Mutating a minibinder against a bacterial Cupin 2 conserved barrel domain protein

Target, a bacterial Cupin 2 conserved barrel domain protein: MTHPSSHGQIESRSSDREHPIPPTIDYWHVWTDEDGISHQSRCQIQDFTLKSISPPASPQWLEQMQQVGATVVFTVQPVGWIGTWHENPKPQWIIPLSGRWFVETMDGQRVEMGVGEISFGEDQNTKANAQGQKGHLSGTVGDVPAVLMIVQLEETPTIAQACRFR

Starting binder: MKKKYPAKDLQKVSRASNEAMPNNEEANEKFQVAFFAGVASGGDRELFKEAVRALEEAKDKHGIDTDKVLKLFRELFPDV

Predicted complex (target, then binder):
């Protein structure tokens, strides 16, 4: 039995859009190019599958990306906090729970993120530039602390592959 | 009773400390922790004194030029 709402993602142009369209989740990928320069790209988590995560629970759209060890960290960046240029210590997801923060990469791009705007920090293996900067710079945006959940992954970073989760 | 400080002014102090102590993470952290704890506590004078002592220690033990950090800090907290 197909879900009655599965065609709710149907675009206005095609009747074959009656099939459900899997969701996507946006993220910012902080990555290092072949020259050791960090960048940020807006990417999407894709390839969701409708299935039960815990039978007999009803199905949900799921995307399981890795099965690696992880360290979960919660941090609160005070108002006015600014970091130093450094690499993420390991590939890690950074999820704002409240407030806003920014990430600036060596290419000069600055991205501000609040609740629902997640980052995947994978800027290992940068090469310091003429100013001695490597990795990224970050800091708190606005007049409230940035509350962040970090999921640090036990895996080797991938270099020169923006949006590597598709 | 409780003072609010503009985020940009707090960030100037934090940035100045980072720039003054780029090669001594321990000294920088000692200042930053006391500084932000003092701010979070609504201007706790003893925590701000501890922040000043961290700058004095950085100068005395490591020869770090802390003058800019102290100047910016005292523009926000002149009674310390």
């Amino acid at each position: 039995m197909t879900h009655p709402s599965s065609h709710g993602q149907i675009e206005s142009r095609s009747s074959d859009r009656e099939h459900p369209i899997p969701p996507t989740i946006d993220y910012w990928h902080v990555w290092t190019d072949e020259d050791g320069i960090s960048h940020q790209s807006r990417c999407q988590i894709q390839d969701f599958t409708l299935k039960s995560i815990s039978p007999p629970a009803s199905p949900q759209w799921l995307e399981q990306m890795q099965q690696v060890g992880a360290t979960v960290v919660f941090t609160v960046q005070p108002v006015g906090w600014i970091g130093t240029w450094h690499e993420n210590p390991k590939p890690q997801w950074i999820i704002p729970l409240s407030g806003r923060w920014f990430v600036e990469t060596m290419d000069g791009q600055r991205v501000e993120m609040g609740v629902g705007e997640i980052s995947f920090g994978e800027d290992q293996n940068t090469k310091a530039n003429a100013q001695g900067q490597k990795g990224h710079l970050s800091g708190t945006v606005g007049d409230v602390p940035a509350v962040l959940m970090i999921v640090q992954l036990e895996e080797t970073p991938t270099i020169a592959q923006a949006c590597r989760f598709r | 009773m409780k003072k609010k400080y503009p985020a940009k002014d707090l960030q100037k102090v934090s940035r100045a400390s980072n720039e003054a102590m780029p090669n001594n993470e321990e000294a920088n952290e000692k200042f930053q922790v006391a500084f932000f704890a003092g701010v979070a506590s609504g201007g706790d004078r003893e925590l701000f004194k501890e922040a000043v002592r961290a700058l004095e220690e950085a100068k005395d033990k490591h020869g770090i030029d802390t003058d800019k950090v102290l100047k910016l800090f005292r523009e926000l907290f002149p009674d310390v």

Every structure and outcome here is a computed prediction, with no laboratory measurement behind it.

1. Q: Would the Gln11Ala binder be preferred over the current lead, the starting design, for engaging the target? A: No, the lead is predicted to bind better. Gln11, on the binder's first helix, rests against the target's loop residues Gly80 and Ile82. With alanine, the binder cannot be placed reliably, which suggests that a methyl group is too short to cover this patch.

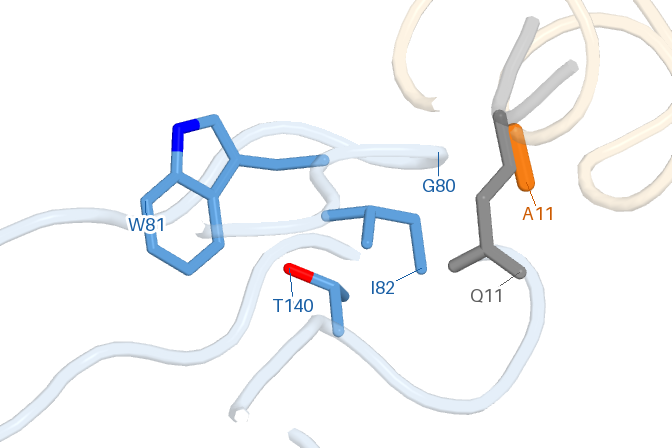
Binder mutation Gln11Ala is shown with the old side chain in gray, the new one in orange, and target Gly80, Trp81, Ile82 and Thr140 in blue. Each close-up shows one of several predicted models, with close polar atoms joined by dashes; some don't hold up in repeat predictions, and the text doesn't count them.

2. Q: Should I expect Gln11Ser, Asn18Ser and Phe36Ile to boost binding? A: No, expect a steep decline. In the lead, Asn18 on the first helix hydrogen-bonds to the backbone of target Ile82 and Gly83 and touches Thr84. Binder Phe36, on the second helix, lies against target Pro78, Gly80 and Trp81. The variant has no dependable binding position. All three side chains shrink and may fall short of the loop, but none can be blamed alone.

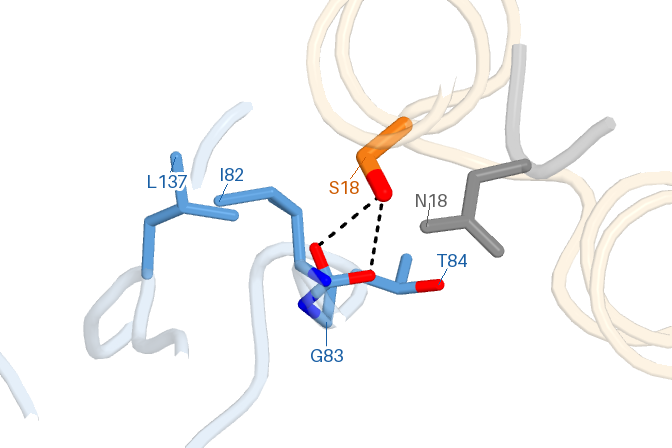
Asn18Ser is shown with target Ile82, Gly83, Thr84 and Leu137.

3. Q: In what direction, if any, would Gln11Phe, Arg15His and Phe36Ile move binding? A: Sharply downward, by prediction. The binder's Gln11 and Arg15, a helical turn apart, both lean on target Ile82. Rigid rings may fit around it less easily than flexible chains do, though the variant's placement is uncertain and losing the Phe36 ring could also matter.

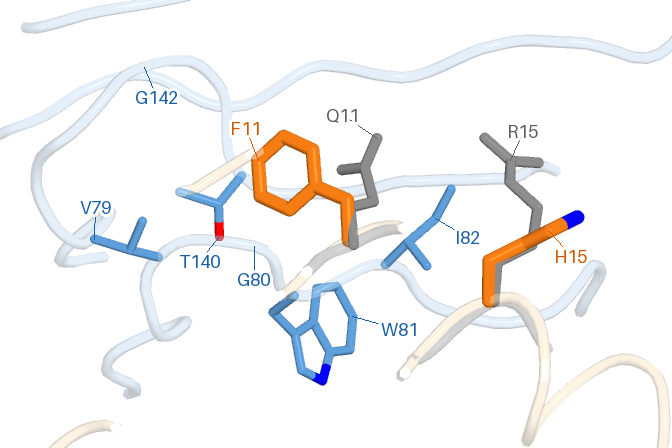
Gln11Phe and Arg15His are overlaid on the earlier design's pose, near target Gly80, Trp81 and Ile82.

4. Q: Were the binder to carry Ser14Leu, Arg15Phe and Asn18Thr, how would it fare against the current lead? A: Much worse, as modelled. Ser14, on the binder's first helix, only grazes target Gly80, Trp81 and Ile82. Leucine might crowd that space, and the shorter threonine might miss the backbone groups that Asn18 reaches. No trustworthy complex emerges to confirm either idea.

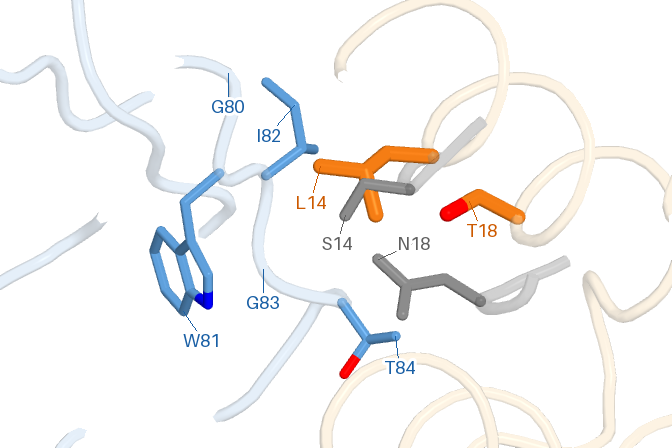
Asn18Thr and Ser14Leu are shown beside the target loop from Gly80 to Thr84.

5. Q: Would a variant with Gln11Tyr, Ser14Ala and Phe36Trp be preferred over the current lead? A: No, the lead is predicted to bind far better. Binder Gln11 and Phe36 both meet target Gly80, where the lack of a side chain allows a close approach. Enlarging both could hold the helices off the loop, but the variant's geometry is unresolved, and Ser14 loses its hydroxyl at the same time.

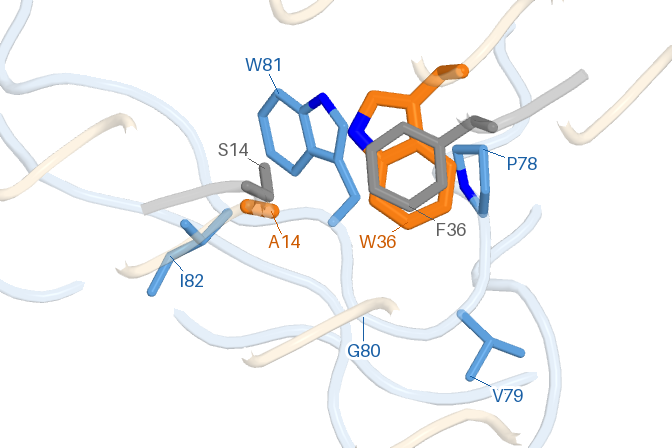
Phe36Trp and Ser14Ala are shown beside target Pro78 through Ile82.

6. Q: Should I expect Phe36Tyr to boost binding? A: No, expect a decline. The mutation adds only a hydroxyl to the ring that meets target Pro78, Gly80 and Trp81, yet the binder no longer settles convincingly. This largely nonpolar patch may lack either room or a hydrogen-bond partner for the new group.

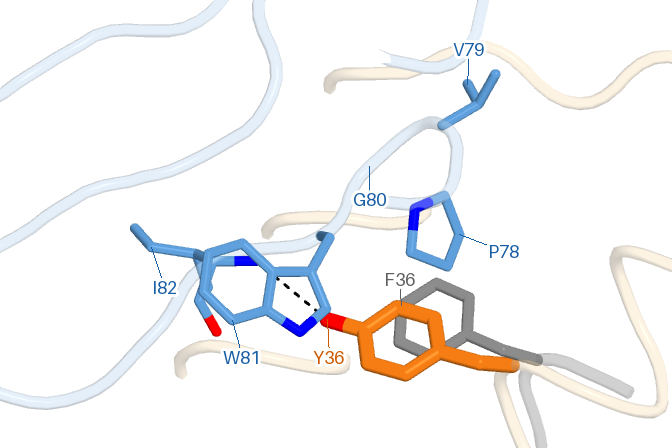
Phe36Tyr is shown with target Pro78, Gly80, Trp81 and their neighbors.

7. Q: Which way, if at all, would Ala7Leu, Arg15Met and Phe36Ile move binding? A: Far downward, in the prediction. Ala7, on the binder's first helix, just brushes target Val79, Gly80, Gly142 and Asp143. Leucine there and methionine beside target Ile82 would make the face greasier, but no clear binding arrangement results. Added hydrophobicity is apparently not enough, at least when isoleucine also replaces the flat ring of Phe36.

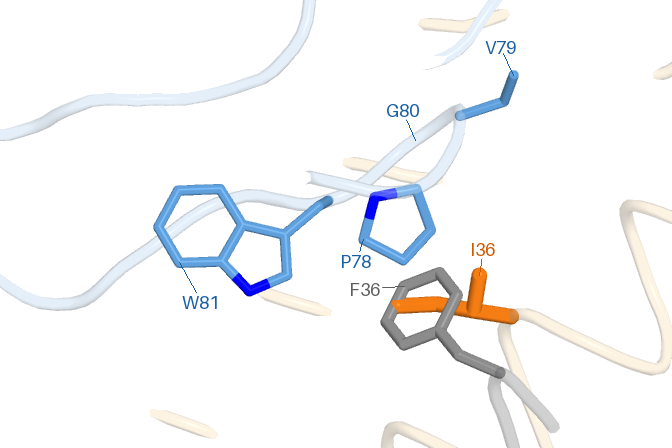
Phe36Ile is shown with target Pro78, Val79, Gly80 and Trp81.

8. Q: With Ala7Glu, Gln11Met and Phe36Tyr, how would the binder compare with the current lead? A: It is expected to fare much worse. Phe36Tyr is already unfavorable alone. In addition, glutamate could be repelled by target Asp143, and methionine removes the polar tip beside target Gly80 and Ile82. These are inferences from the lead's contacts, since the variant's are too uncertain to read.

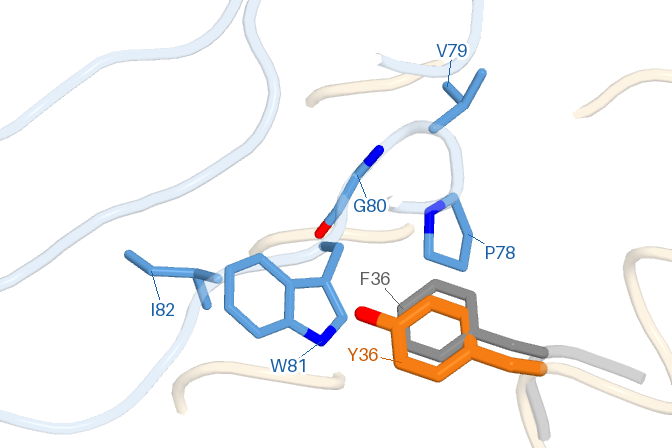
Phe36Tyr is shown beside target Pro78 through Ile82.

9. Q: Would Leu10Phe, Asn18Thr and Phe36Glu make a better partner for the target than the current lead? A: No, the lead is far ahead in computed binding. Leu10, on the binder's first helix, sits against target Val79, and the variant finds no reliable placement. It enlarges that side chain, removes the hydrogen-bonding amide of Asn18, and offers a charge to target Pro78 and Trp81. Any of these could be costly.

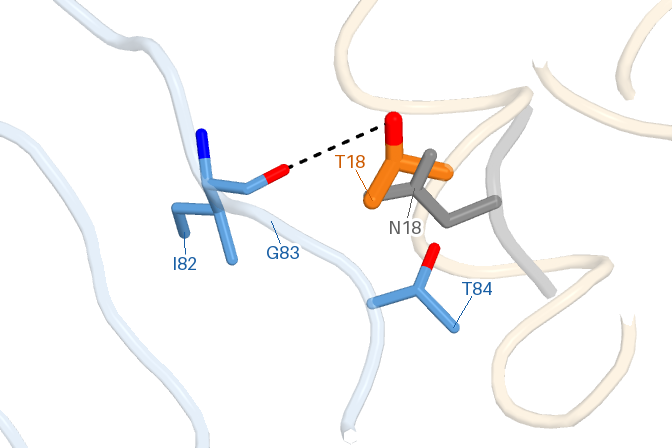
Asn18Thr is shown with target Ile82, Gly83 and Thr84.

10. Q: Should I expect a boost from Leu10Lys, Gln11Phe and Ser14Gln? A: No, expect a large drop. Lysine brings a charge where leucine meets the nonpolar target Val79, while the other mutations add bulk near target Gly80 and Ile82. Charge burial and crowding are both plausible, though the modelled complex is too doubtful to tell.

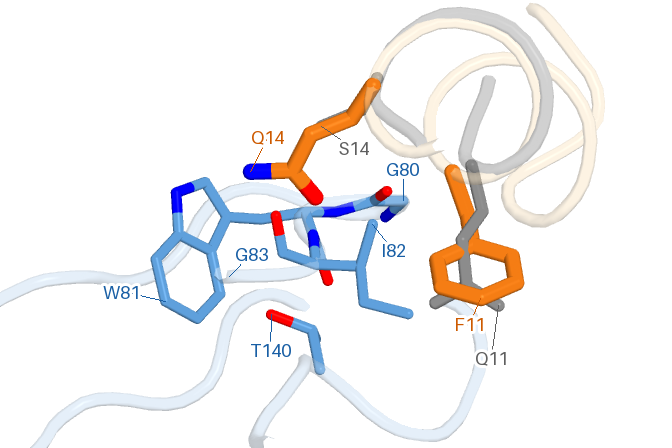
Gln11Phe and Ser14Gln are overlaid on the earlier design's pose, near target Gly80 through Gly83.

11. Q: In what direction, if any, would Leu10Ile move binding? A: Upward, by prediction. Leucine contacts target Val79, and isoleucine keeps that contact while adding Gly80. The two side chains match in size and are both nonpolar, so branching nearer the backbone probably fits this bend of the loop better. The variant becomes the current lead.

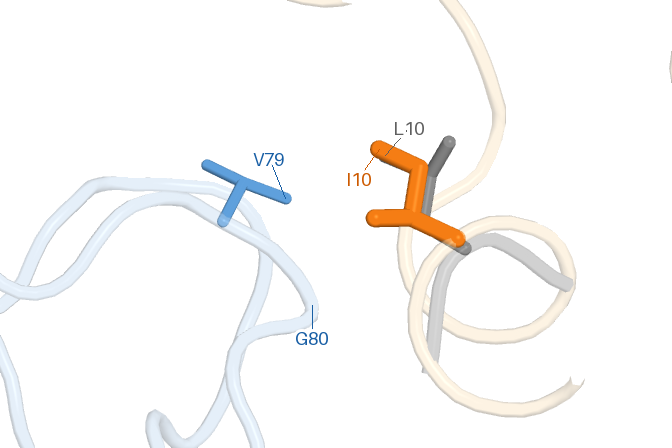
Leu10Ile is shown with target Val79 and Gly80.

12. Q: Were the binder to carry Lys49Glu, how would it fare relative to the current lead? A: About on par, as modelled. Position 49 lies on the binder's third helix, where neither side chain makes lasting contact with the target. That probably explains why reversing the charge matters so little, and the lead keeps lysine.

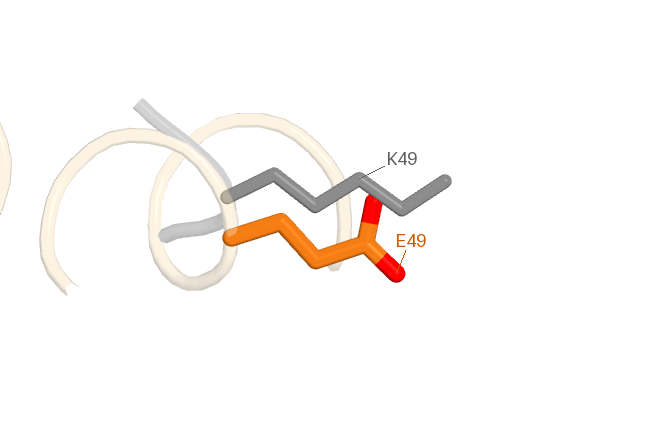
Lys49Glu is shown with no target residue close enough to draw.

13. Q: Would a variant with Gln11Glu, Ser14Asn and Gly38Ala be preferred over the current lead? A: Yes, it is predicted to bind better, and all three mutations carry forward. Glu11, shaped much like glutamine, stays against target Gly80 and Ile82. Where Ser14 only skims those residues, Asn14 presses on Ile82 and hydrogen-bonds to its backbone. Binder position 38 has no steady contact before or after, though alanine may stabilize the second helix. Meanwhile, binder Phe36 gives up its contact with target Gly80. The new hydrogen bond is an appealing explanation, but this round does not isolate it.

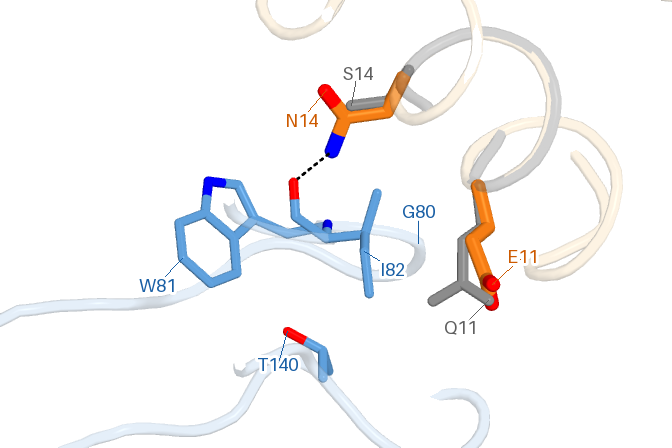
Gln11Glu and Ser14Asn are shown with target Gly80, Trp81, Ile82 and Thr140.

14. Q: Should I expect Gln32Glu, Lys68Glu and Phe73Leu to boost binding? A: Yes, a boost is predicted, and this variant becomes the current lead. Position 32 is on the binder's second helix, and 68 and 73 are on its fourth. None consistently touches the target before or after, so their contacts do not explain the gain.

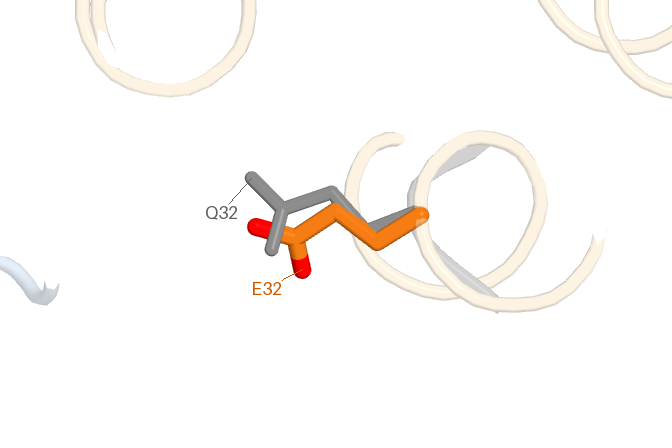
Gln32Glu is shown with no target residue near enough to include.

15. Q: Which way, if at all, would Glu11Asp, Asn14Leu and Arg15Asp move binding? A: Steeply downward, by prediction. In the lead, all three residues contact target Ile82, and Glu11 now also forms a backbone-to-backbone hydrogen bond with target Gly80. The variant has no credible bound position. Leucine cannot supply asparagine's side-chain hydrogen bond, and the short, charged aspartates probably cover Ile82 poorly, though their separate effects are unknown.

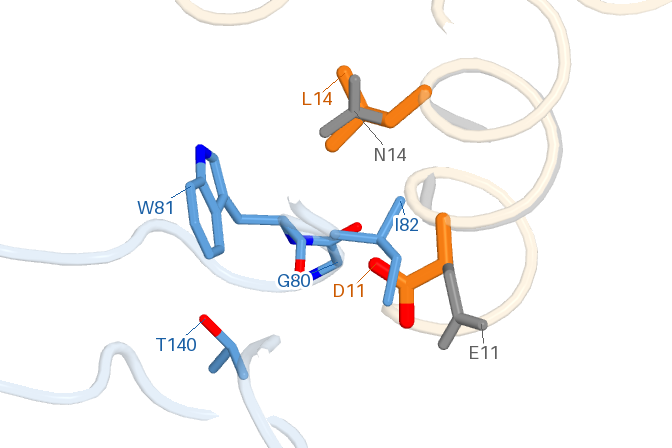
Asn14Leu and Glu11Asp are overlaid on the earlier design's pose, near target Gly80, Trp81 and Ile82.

16. Q: Were the current lead to carry Lys49Glu, how would it fare? A: About the same, as computed. As in round 12, neither lysine nor glutamate at this third-helix position steadily engages the target, and the mutation is not kept.

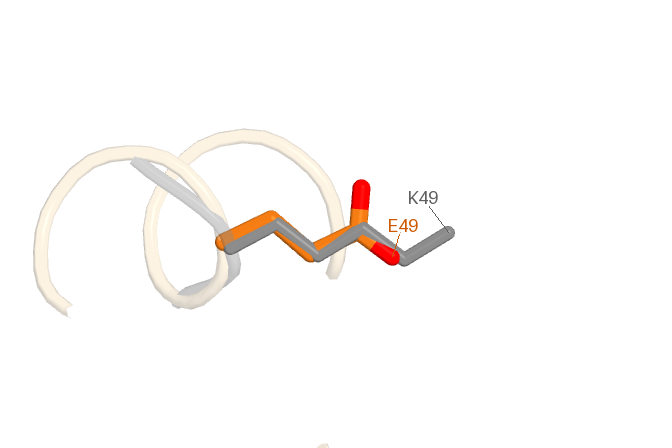
Lys49Glu is shown without target residues, none being close enough to draw.

The best design is the lead from round 14, which is predicted to bind far better than the start and has a confidently modelled interface. It carries Leu10Ile, Gln11Glu, Ser14Asn, Gln32Glu, Gly38Ala, Lys68Glu and Phe73Leu.

Final binder: MKKKYPAKDIEKVNRASNEAMPNNEEANEKFEVAFFAAVASGGDRELFKEAVRALEEAKDKHGIDTDEVLKLLRELFPDV

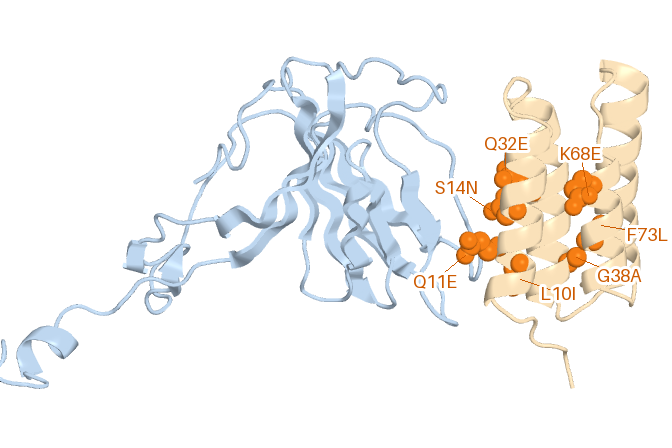
The whole final complex is shown with the target in pale blue, the binder in pale orange, and side chains that differ from the start as orange spheres.

The predictions favor a binder that fits closely around the target loop from Pro78 to Thr84, covering its nonpolar side chains and hydrogen-bonding to its backbone. On the binder's first helix, they favor isoleucine at 10 against target Val79 and Gly80, and long, flexible side chains at 11 and 15, here glutamate and arginine, around target Ile82. Asparagines at binder positions 14 and 18 supply amides for the target backbone, both at Ile82 and the latter also at Gly83. On the second helix, phenylalanine at 36 is favored against target Pro78 and Trp81.

The clearest things to avoid are alanine at binder position 11 and tyrosine at 36, each of which lowers predicted binding alone. Rings at 11 or 15, leucine at 14, shorter side chains at 18, other replacements at 36 and a charge at 10 also look unfavorable, but appear only alongside other mutations. Away from the interface, the predictions are indifferent to a charge reversal at 49 and favor the mutations at 32, 68 and 73 as a group.